Designing a nanobody against a DUF3795 domain protein

How does a binder cover a surface where aromatic rings lie alongside charged side chains? Burying a ring tends to pay, while burying a charge without a partner tends to cost. That is the problem posed by this site on a DUF3795 domain-containing protein from Candidatus Cloacimonas sp.

The target sequence is: MKKLISACGIDCSKCEAYIATINDDNDLRQKVAVEWSKRYQHQMSHAEINCNACQSEGIKFSWCAKCPIRACATAKGYRTCAECSDLPCDTNKFLYEVAPEALANLKELM

The starting nanobody is: QVQLQESGGGLVQAGGSLRLSCAASGSEISNHQAGWYRQAPGKQREFVAISWFPPLFYAGSVKGRFTISRDNAKNTVYLQMNSLEPEDTAVYYCNVYAGNTLYWGQGTQVTVSA

Structure prediction before any mutation:
């Protein structure tokens, strides 16, 4: 699948919530809900696992809908933080410690 | 609009613990990213812990020793710091992202002696 780079650099094409949404795969939604509930110690149901990717016009998973990194990029008129001269900044630098591939993805767009 | 006040810093011996508090006013923080950063003398400000809704993120150097938490009824964010090391010495800042702005507190000094 072709890469689908979010504002912060995460590849949405690899996200199981996105994959479950585009395939309308309720078994995968249930697997994601169980896994994410355990990983993040927060109960969620399969009905919450809907995301059409960061840069789409469709529904976004609740964390993505509230994401400060996406909000910042959008407010500046950027598709991704690769367009921002301040990369990495106090809003996004935590992500590149926990998910360094996101920064690599942004650098490929530069 | 958001005002943040840190407290709980101080001097502690290596191996000790501290709990930092960040009281927010001017807006409820329950649906906003909140976090802790730190800055040692002569270094850049670095990420320590971030609380999303609900995911938590930690810098590798503090994972397993520090815990971020919230009390939404008190509009407050905490940082529990255990097994402190001299390298944890820094000014600790809390922040909250609201209204497309990252708000910062004034900071609280943590000093860990050998």
């Amino acid at each position: 699948m072709k890469k689908l780079i979010s504002a912060c650099g995460i590849d949405c094409s690899k996200c199981e919530a996105y994959i479950a949404t585009i395939n309308d795969d309720n078994d995968l939604r249930q697997k994601v809900a169980v896994e994410w509930s355990k990983r993040y110690q927060h109960q969620m149901s399969h009905a919450e696992i809907n995301c059409n990717a960061c840069q789409s016009e469709g529904i976004k998973f609740s964390w993505c809908a509230k994401c400060p990194i996406r909000a910042c990029a959008t407010a500046k008129g950027y598709r991704t933080c690769a367009e921002c001269s301040d990369l990495p900044c106090d809003t996004n630098k935590f992500l590149y410690e926990v998910a360094p591939e996101a920064l690599a993805n942004l650098k490929e767009l530069m | 609009q958001v005002q943040l006040q840190e407290s709980g810093g101080g001097l502690v011996q290596a191996g000790g613990s501290l709990r930092l508090s960040c009281a927010a006013s001017g807006s409820e923080i329950s649906n906003h990213q909140a976090g802790w950063y730190r800055q040692a003398p002569g270094k850049q400000r670095e990420f320590v812990a971030i609380s999303w809704f609900p995911p938590l993120f930690y810098a590798g150097s503090v994972k397993g020793r520090f815990t971020i938490s919230r009390d939404n009824a008190k509009n407050t964010v905490y940082l529990q710091m255990n097994s402190l090391e001299p390298e944890d010495t820094a000014v600790y800042y809390c922040n909250v992202y609201a209204g497309n702005t990252l708000y910062w507190g004034q900071g609280t000094q943590v000093t860990v002696s050998a």

Every structure and outcome here is a computed prediction, with no affinity measurement behind it. Numbering runs sequentially along each chain, without an antibody scheme.

At the outset, the binder's CDR2 loop lies across target Y40, W63, P68 and F94, while its framework and CDR3 gather around target D90. Each mutant is built on the parent sequence, the best design so far, and compared with it.

Problem. Suppose P to Y at position 55 is introduced into the binder. What happens to its binding?

Solution. It is predicted to weaken. Binder P55 rests against target Y40 and W63, and with tyrosine there the complex cannot be modelled reliably. Perhaps the loop as it stands cannot accommodate the larger ring.

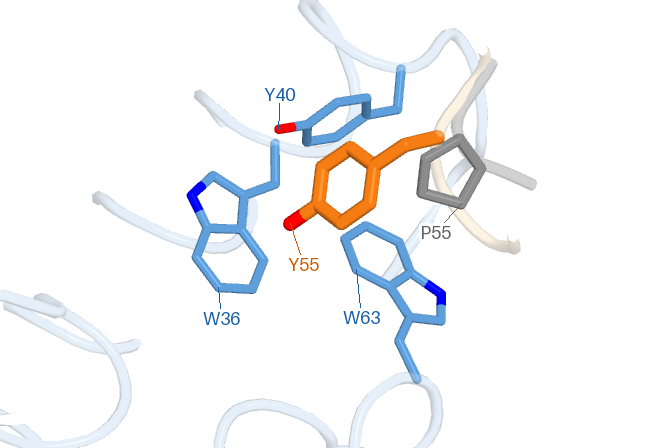
P to Y at position 55, overlaid on the parent pose, with the old side chain gray, the new one orange and target W36, Y40 and W63 blue. The close-ups each come from a single predicted structure, whose polar contacts are dashed; the discussion ignores those that don't recur across predictions.

Problem. Should N to W at position 31 and W to M at position 52 go into affinity maturation?

Solution. No; they are expected to undermine binding. Binder N31 only grazes target K66, but binder W52 spans target W63, C67, P68 and F94. The mutant finds no convincing placement. Losing the broad ring is a plausible cause, though the new bulk at 31 may contribute.

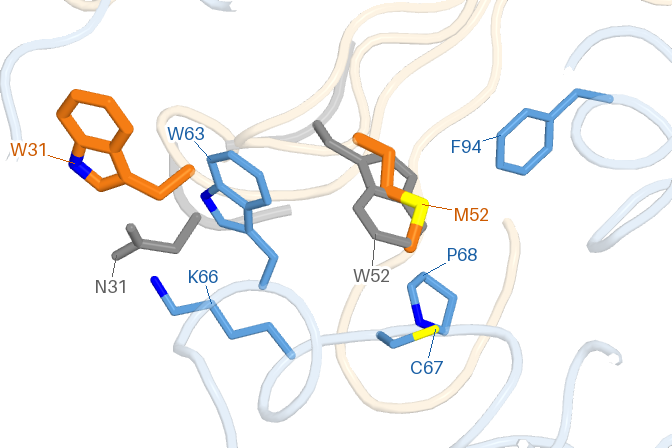
W to M at position 52 and N to W at position 31, overlaid on the parent pose beside target W63, K66, P68 and F94.

Problem. Predict the effect on complex formation of N to L at position 31, F to L at position 57 and Y to N at position 97.

Solution. Complex formation is predicted to be disfavoured. Binder residue 57 moves from target F94 to V98, residue 97 loses its hydrogen bond to the target's P68 backbone, and residue 31 has no steady partner. The binder shifts, gaining some packing but breaking its salt bridge and hydrogen bond to target D90. No single replacement can be blamed.

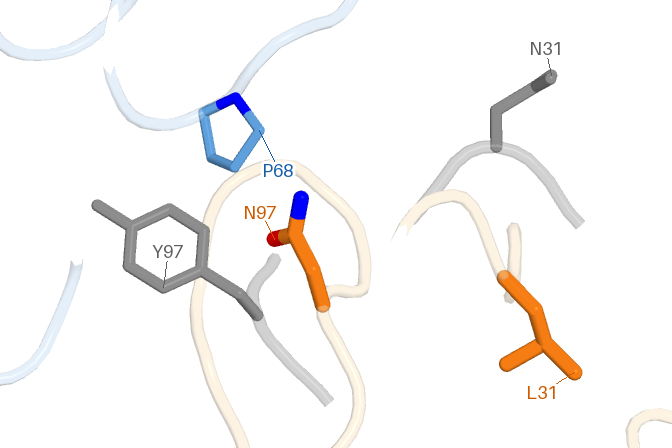
Y to N at position 97 and N to L at position 31, with target P68 and the parent overlaid on the new pose.

Problem. Are H to D at position 32 and P to G at position 54 bad news for binding?

Solution. No, the prediction is neutral. Binder residue 32 has no lasting contact either way. Glycine at 54 only brushes target H42 and W63, where proline nestled, suggesting that this packing is dispensable. The parent sequence stays, as it does after any tie.

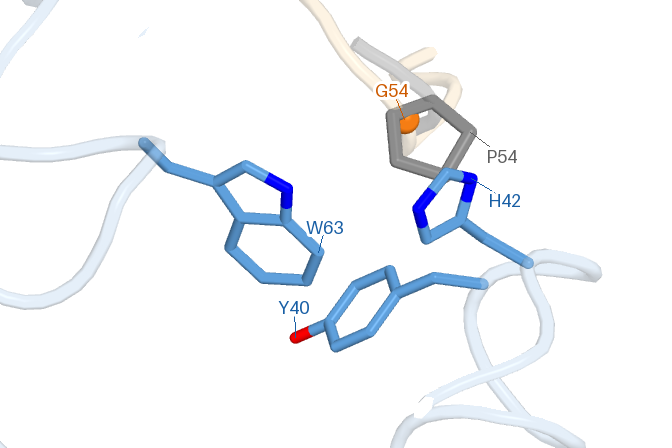
P to G at position 54, with target Y40, H42 and W63.

Problem. Suppose we introduce F to I at position 53, P to I at position 54 and L to M at position 102. What follows?

Solution. Predicted binding weakens. Binder I54 and M102 keep the old neighbours, but I53 lets go of target W63, retaining only K66. Binder R45 also loses its bonds to target D90 and K93, so the cost may be spread across the interface.

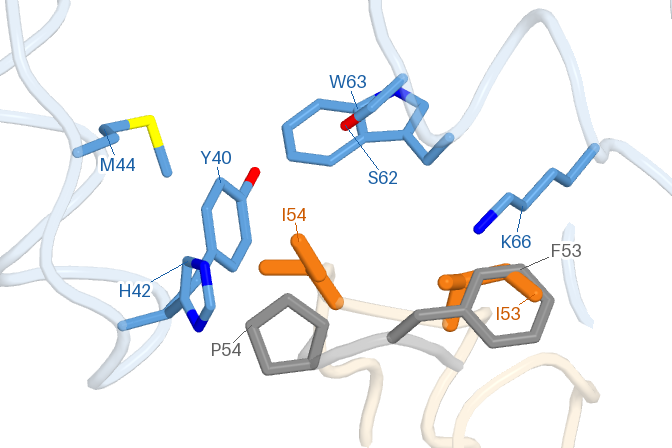
P to I at position 54 and F to I at position 53, with target H42, W63 and K66.

Problem. Do P to T at position 54 and F to L at position 57 belong in a maturation round?

Solution. No; modelled binding suffers. In the parent sequence, P54 meets target H42 and W63, and F57 meets target F94. No dependable structure emerges for the mutant. Leucine at 57 has appeared in a weaker mutant before, which casts suspicion on it without isolating it.

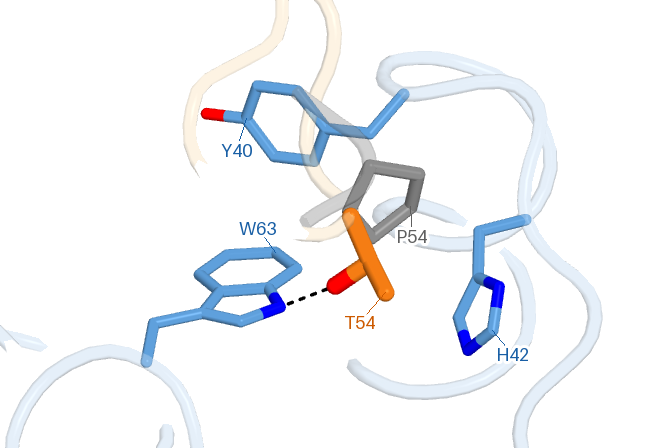
P to T at position 54, with target Y40, H42 and W63.

Problem. Predict how F to L at position 53 and Y to F at position 58 affect complex formation.

Solution. It is predicted to be about unchanged. Binder L53 keeps only a glancing contact with target W63, without the backbone hydrogen bond, and residue 58 still skims target V98. Apparently neither the ring at 53 nor the hydroxyl at 58 is essential.

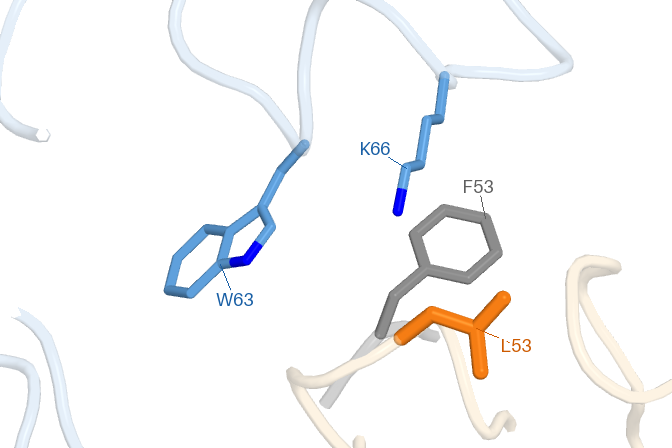
F to L at position 53, with target W63 and K66.

Problem. Frankly, is Y to H at position 97 bad news?

Solution. No, computed binding hardly moves. Both rings lean on target P68. Histidine gives up the hydrogen bond to that residue's backbone but packs against and hydrogen-bonds to target T91, seemingly an even trade here. It is not carried forward.

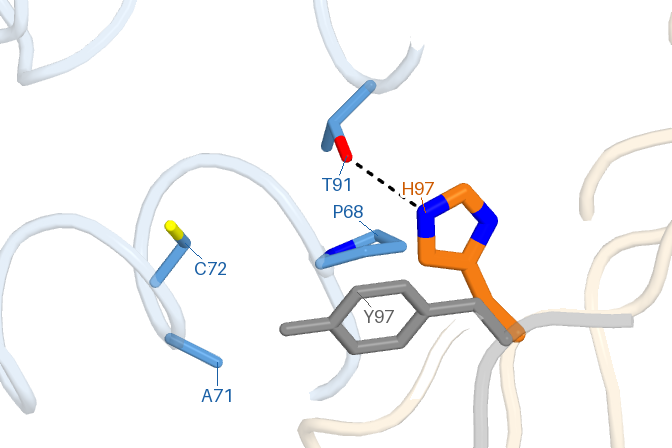
Y to H at position 97, with target P68, A71, C72 and T91.

Problem. Suppose the binder receives F to I at position 57 and Y to D at position 58. What happens?

Solution. Binding is expected to weaken. The binder docks differently, with I57 on target V98 instead of F94 and D58 forming a salt bridge to target R39. An attractive new charge pair need not make a better interface.

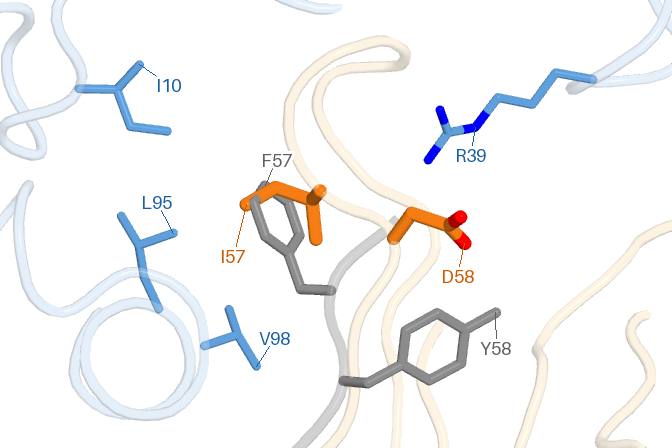
F to I at position 57 and Y to D at position 58, with target R39 and V98 and the parent overlaid on the new pose.

Problem. Should P to M at position 54 go into affinity maturation?

Solution. It is optional; predicted binding is much the same. Methionine covers target H42 and W63 as proline does. Binder F53 loses its backbone hydrogen bond to target W63, again at little apparent cost.

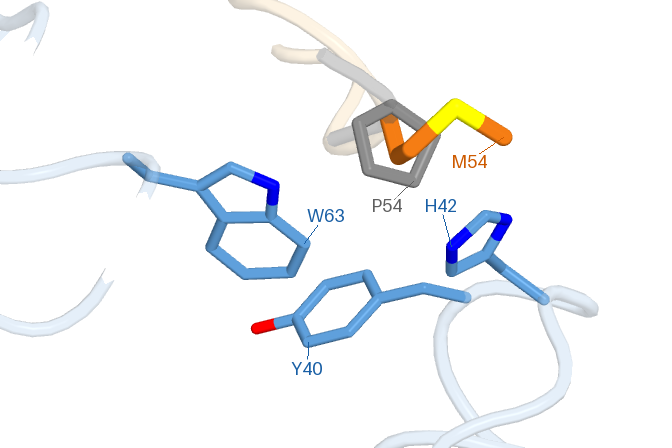
P to M at position 54, with target Y40, H42 and W63.

Problem. Predict the outcome of F to E at position 57.

Solution. Complex formation is predicted to be disfavoured. Binder F57 lies against target F94, and the mutant has no trustworthy bound arrangement. The likely reason is that glutamate removes aromatic packing and brings a charge to a greasy patch.

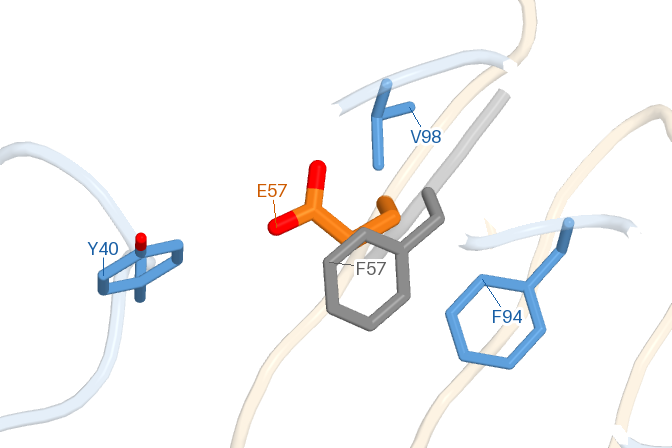
F to E at position 57, with target Y40, F94 and V98.

Problem. Are P to M at position 54, P to M at position 55 and L to S at position 102 bad news?

Solution. Yes, predicted binding suffers, and the complex is too uncertain to interpret. Since binder M54 alone is tolerated, suspicion falls on the loss of proline against target Y40 and W63, the loss of leucine against target D90, or the combination.

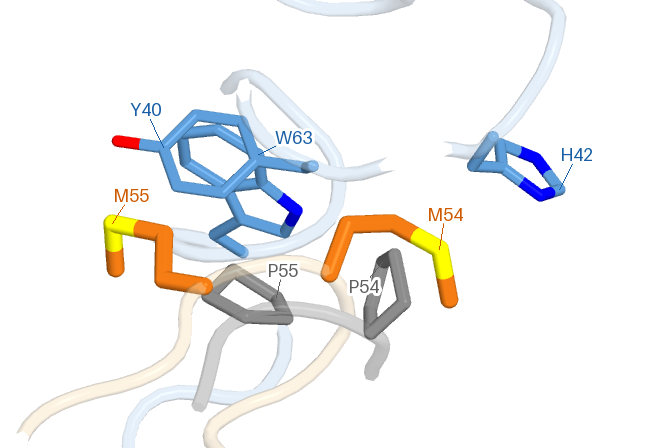
P to M at positions 54 and 55, with target Y40, H42 and W63.

Problem. Suppose we make A to L at position 59 and L to D at position 102. How does binding respond?

Solution. It is expected to fall, and no clear docking emerges. Binder L102 sits against target D90, so aspartate there may be repelled. Binder A59 just reaches target E97, and leucine could also crowd that spot.

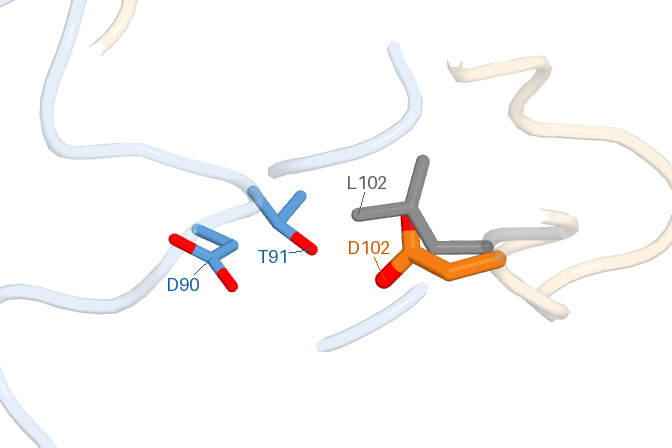
L to D at position 102, overlaid on the parent pose beside target D90 and T91.

Problem. Should P to G at position 54 and P to Y at position 55 go forward together?

Solution. Yes; they are predicted to boost binding, and both enter the parent sequence. Binder Y55 keeps proline's partners, target Y40 and W63, adds H42, M44 and F61, and hydrogen-bonds to S62. The backbones of binder G54 and L56 bond to target H42 and Y40 respectively. Recall that this tyrosine alone fares worse, and this glycine appears in a neutral mutant. Glycine probably gives the loop the freedom to seat the ring.

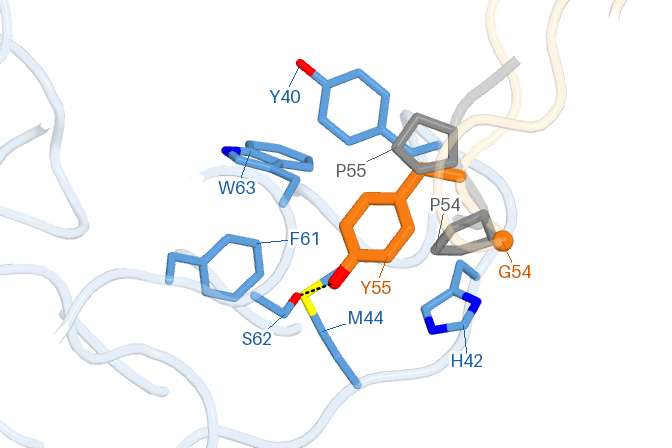
P to Y at position 55 and P to G at position 54, with target Y40, H42, M44, F61, S62 and W63.

Problem. Predict the outcome of Y to H at position 97 on this parent sequence.

Solution. Complex formation is predicted to be favoured, and histidine is kept. It retains target P68 and adds packing and a hydrogen bond with T91, although binder G54 and Y55 lose their hydrogen bonds. Why the difference from before? In this parent sequence Y97 already lacks its bond to target P68, so there may be less to give up.

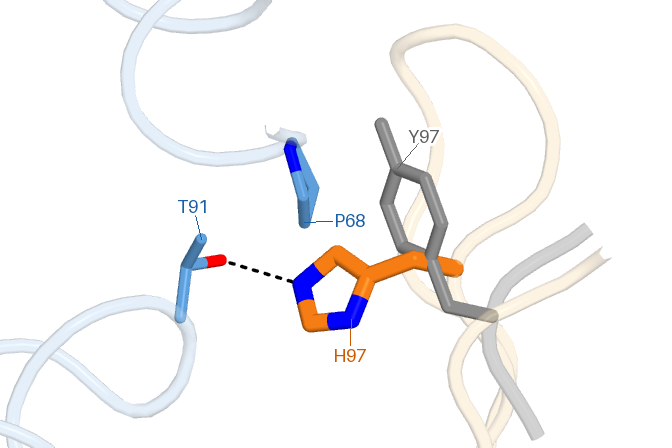
Y to H at position 97, with target P68 and T91.

Problem. Is H to E at position 32 bad news for binding?

Solution. No, it is predicted to be neutral. Neither side chain holds a steady contact with the target, and the parent sequence stands.

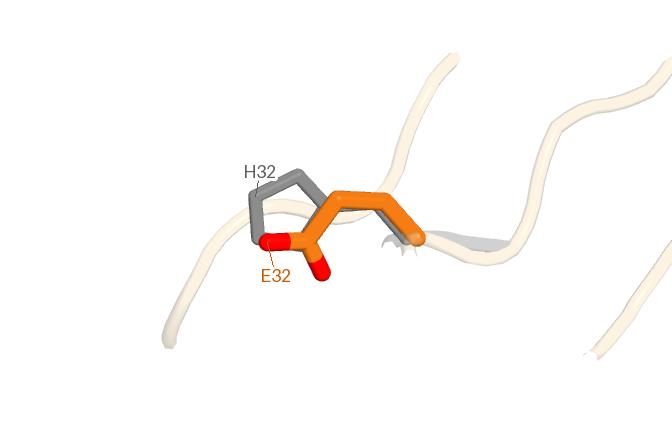
H to E at position 32, with no target residue near enough to draw.

Problem. Suppose we combine N to D at position 31, H to E at position 32 and W to Y at position 52. What happens?

Solution. Modelled binding weakens. Binder residues 31 and 32 remain without steady partners, while Y52 keeps target W63, P68 and F94 but loses C67. Binder F57 leaves target W63, yet binder G54 and Y55 regain their hydrogen bonds. These mixed changes do not explain the result.

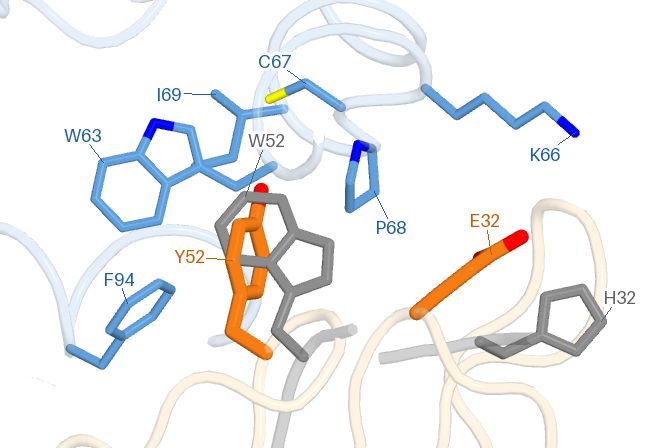
W to Y at position 52 and H to E at position 32, with target W63, C67, P68 and F94.

Problem. Should H to E at position 32, Q to P at position 33 and W to Y at position 52 go into affinity maturation?

Solution. Yes; they are expected to strengthen binding, and all are kept. Binder P33 settles against target P68, which glutamine only grazes in the parent sequence. Binder Y52 again gives up target C67, but binder F53 now covers both C67 and P68. Binder G54 regains its bond to target H42, while binder Y37 loses its bond to target D90. This mutant differs from the previous one only in having P33 and retaining N31, so either or both may account for the reversal.

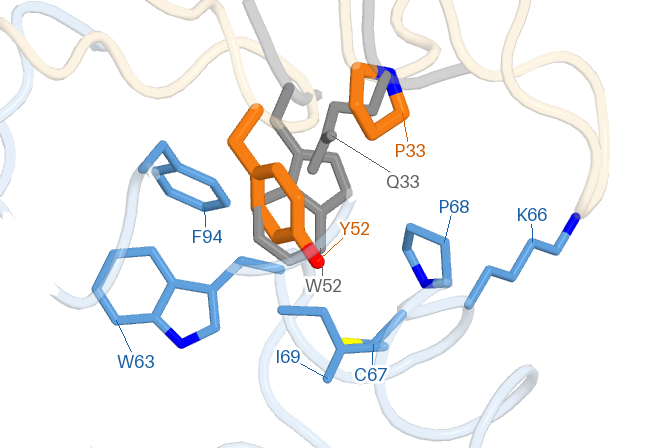
W to Y at position 52 and Q to P at position 33, with target W63, C67, P68 and F94.

That last mutant is the best overall and is predicted to bind far better than the starting nanobody. It carries E32, P33, Y52, G54, Y55 and H97, and its interface is modelled with confidence.

Its sequence is: QVQLQESGGGLVQAGGSLRLSCAASGSEISNEPAGWYRQAPGKQREFVAISYFGYLFYAGSVKGRFTISRDNAKNTVYLQMNSLEPEDTAVYYCNVHAGNTLYWGQGTQVTVSA

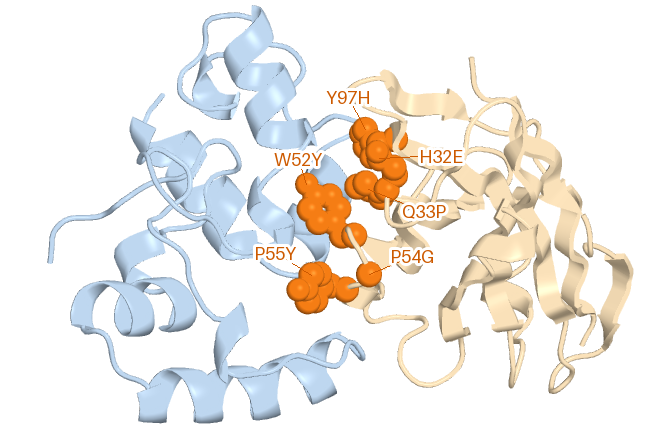
The whole final complex, with the target pale blue, the binder pale orange and the side chains that differ from the start as orange spheres.

What, then, does this target want? The predictions favour an aromatic CDR2: a ring at 52 against target W63, P68 and F94, phenylalanine at 57 against target F94 and its neighbours, and tyrosine at 55 among target Y40, H42, M44, F61 and W63, paired with glycine at 54. They favour histidine at 97 to reach target T91 and, less certainly, proline at 33 against target P68. Binder R45, L102 and W104 complete the interface around target D90, with the arginine supplying the countercharge.

They argue against glutamate at 57 and against tyrosine at 55 while proline remains at 54. Aliphatic residues at 57, methionine at 52 and replacements at 31 or 102 also deserve caution, although each is seen only alongside other changes.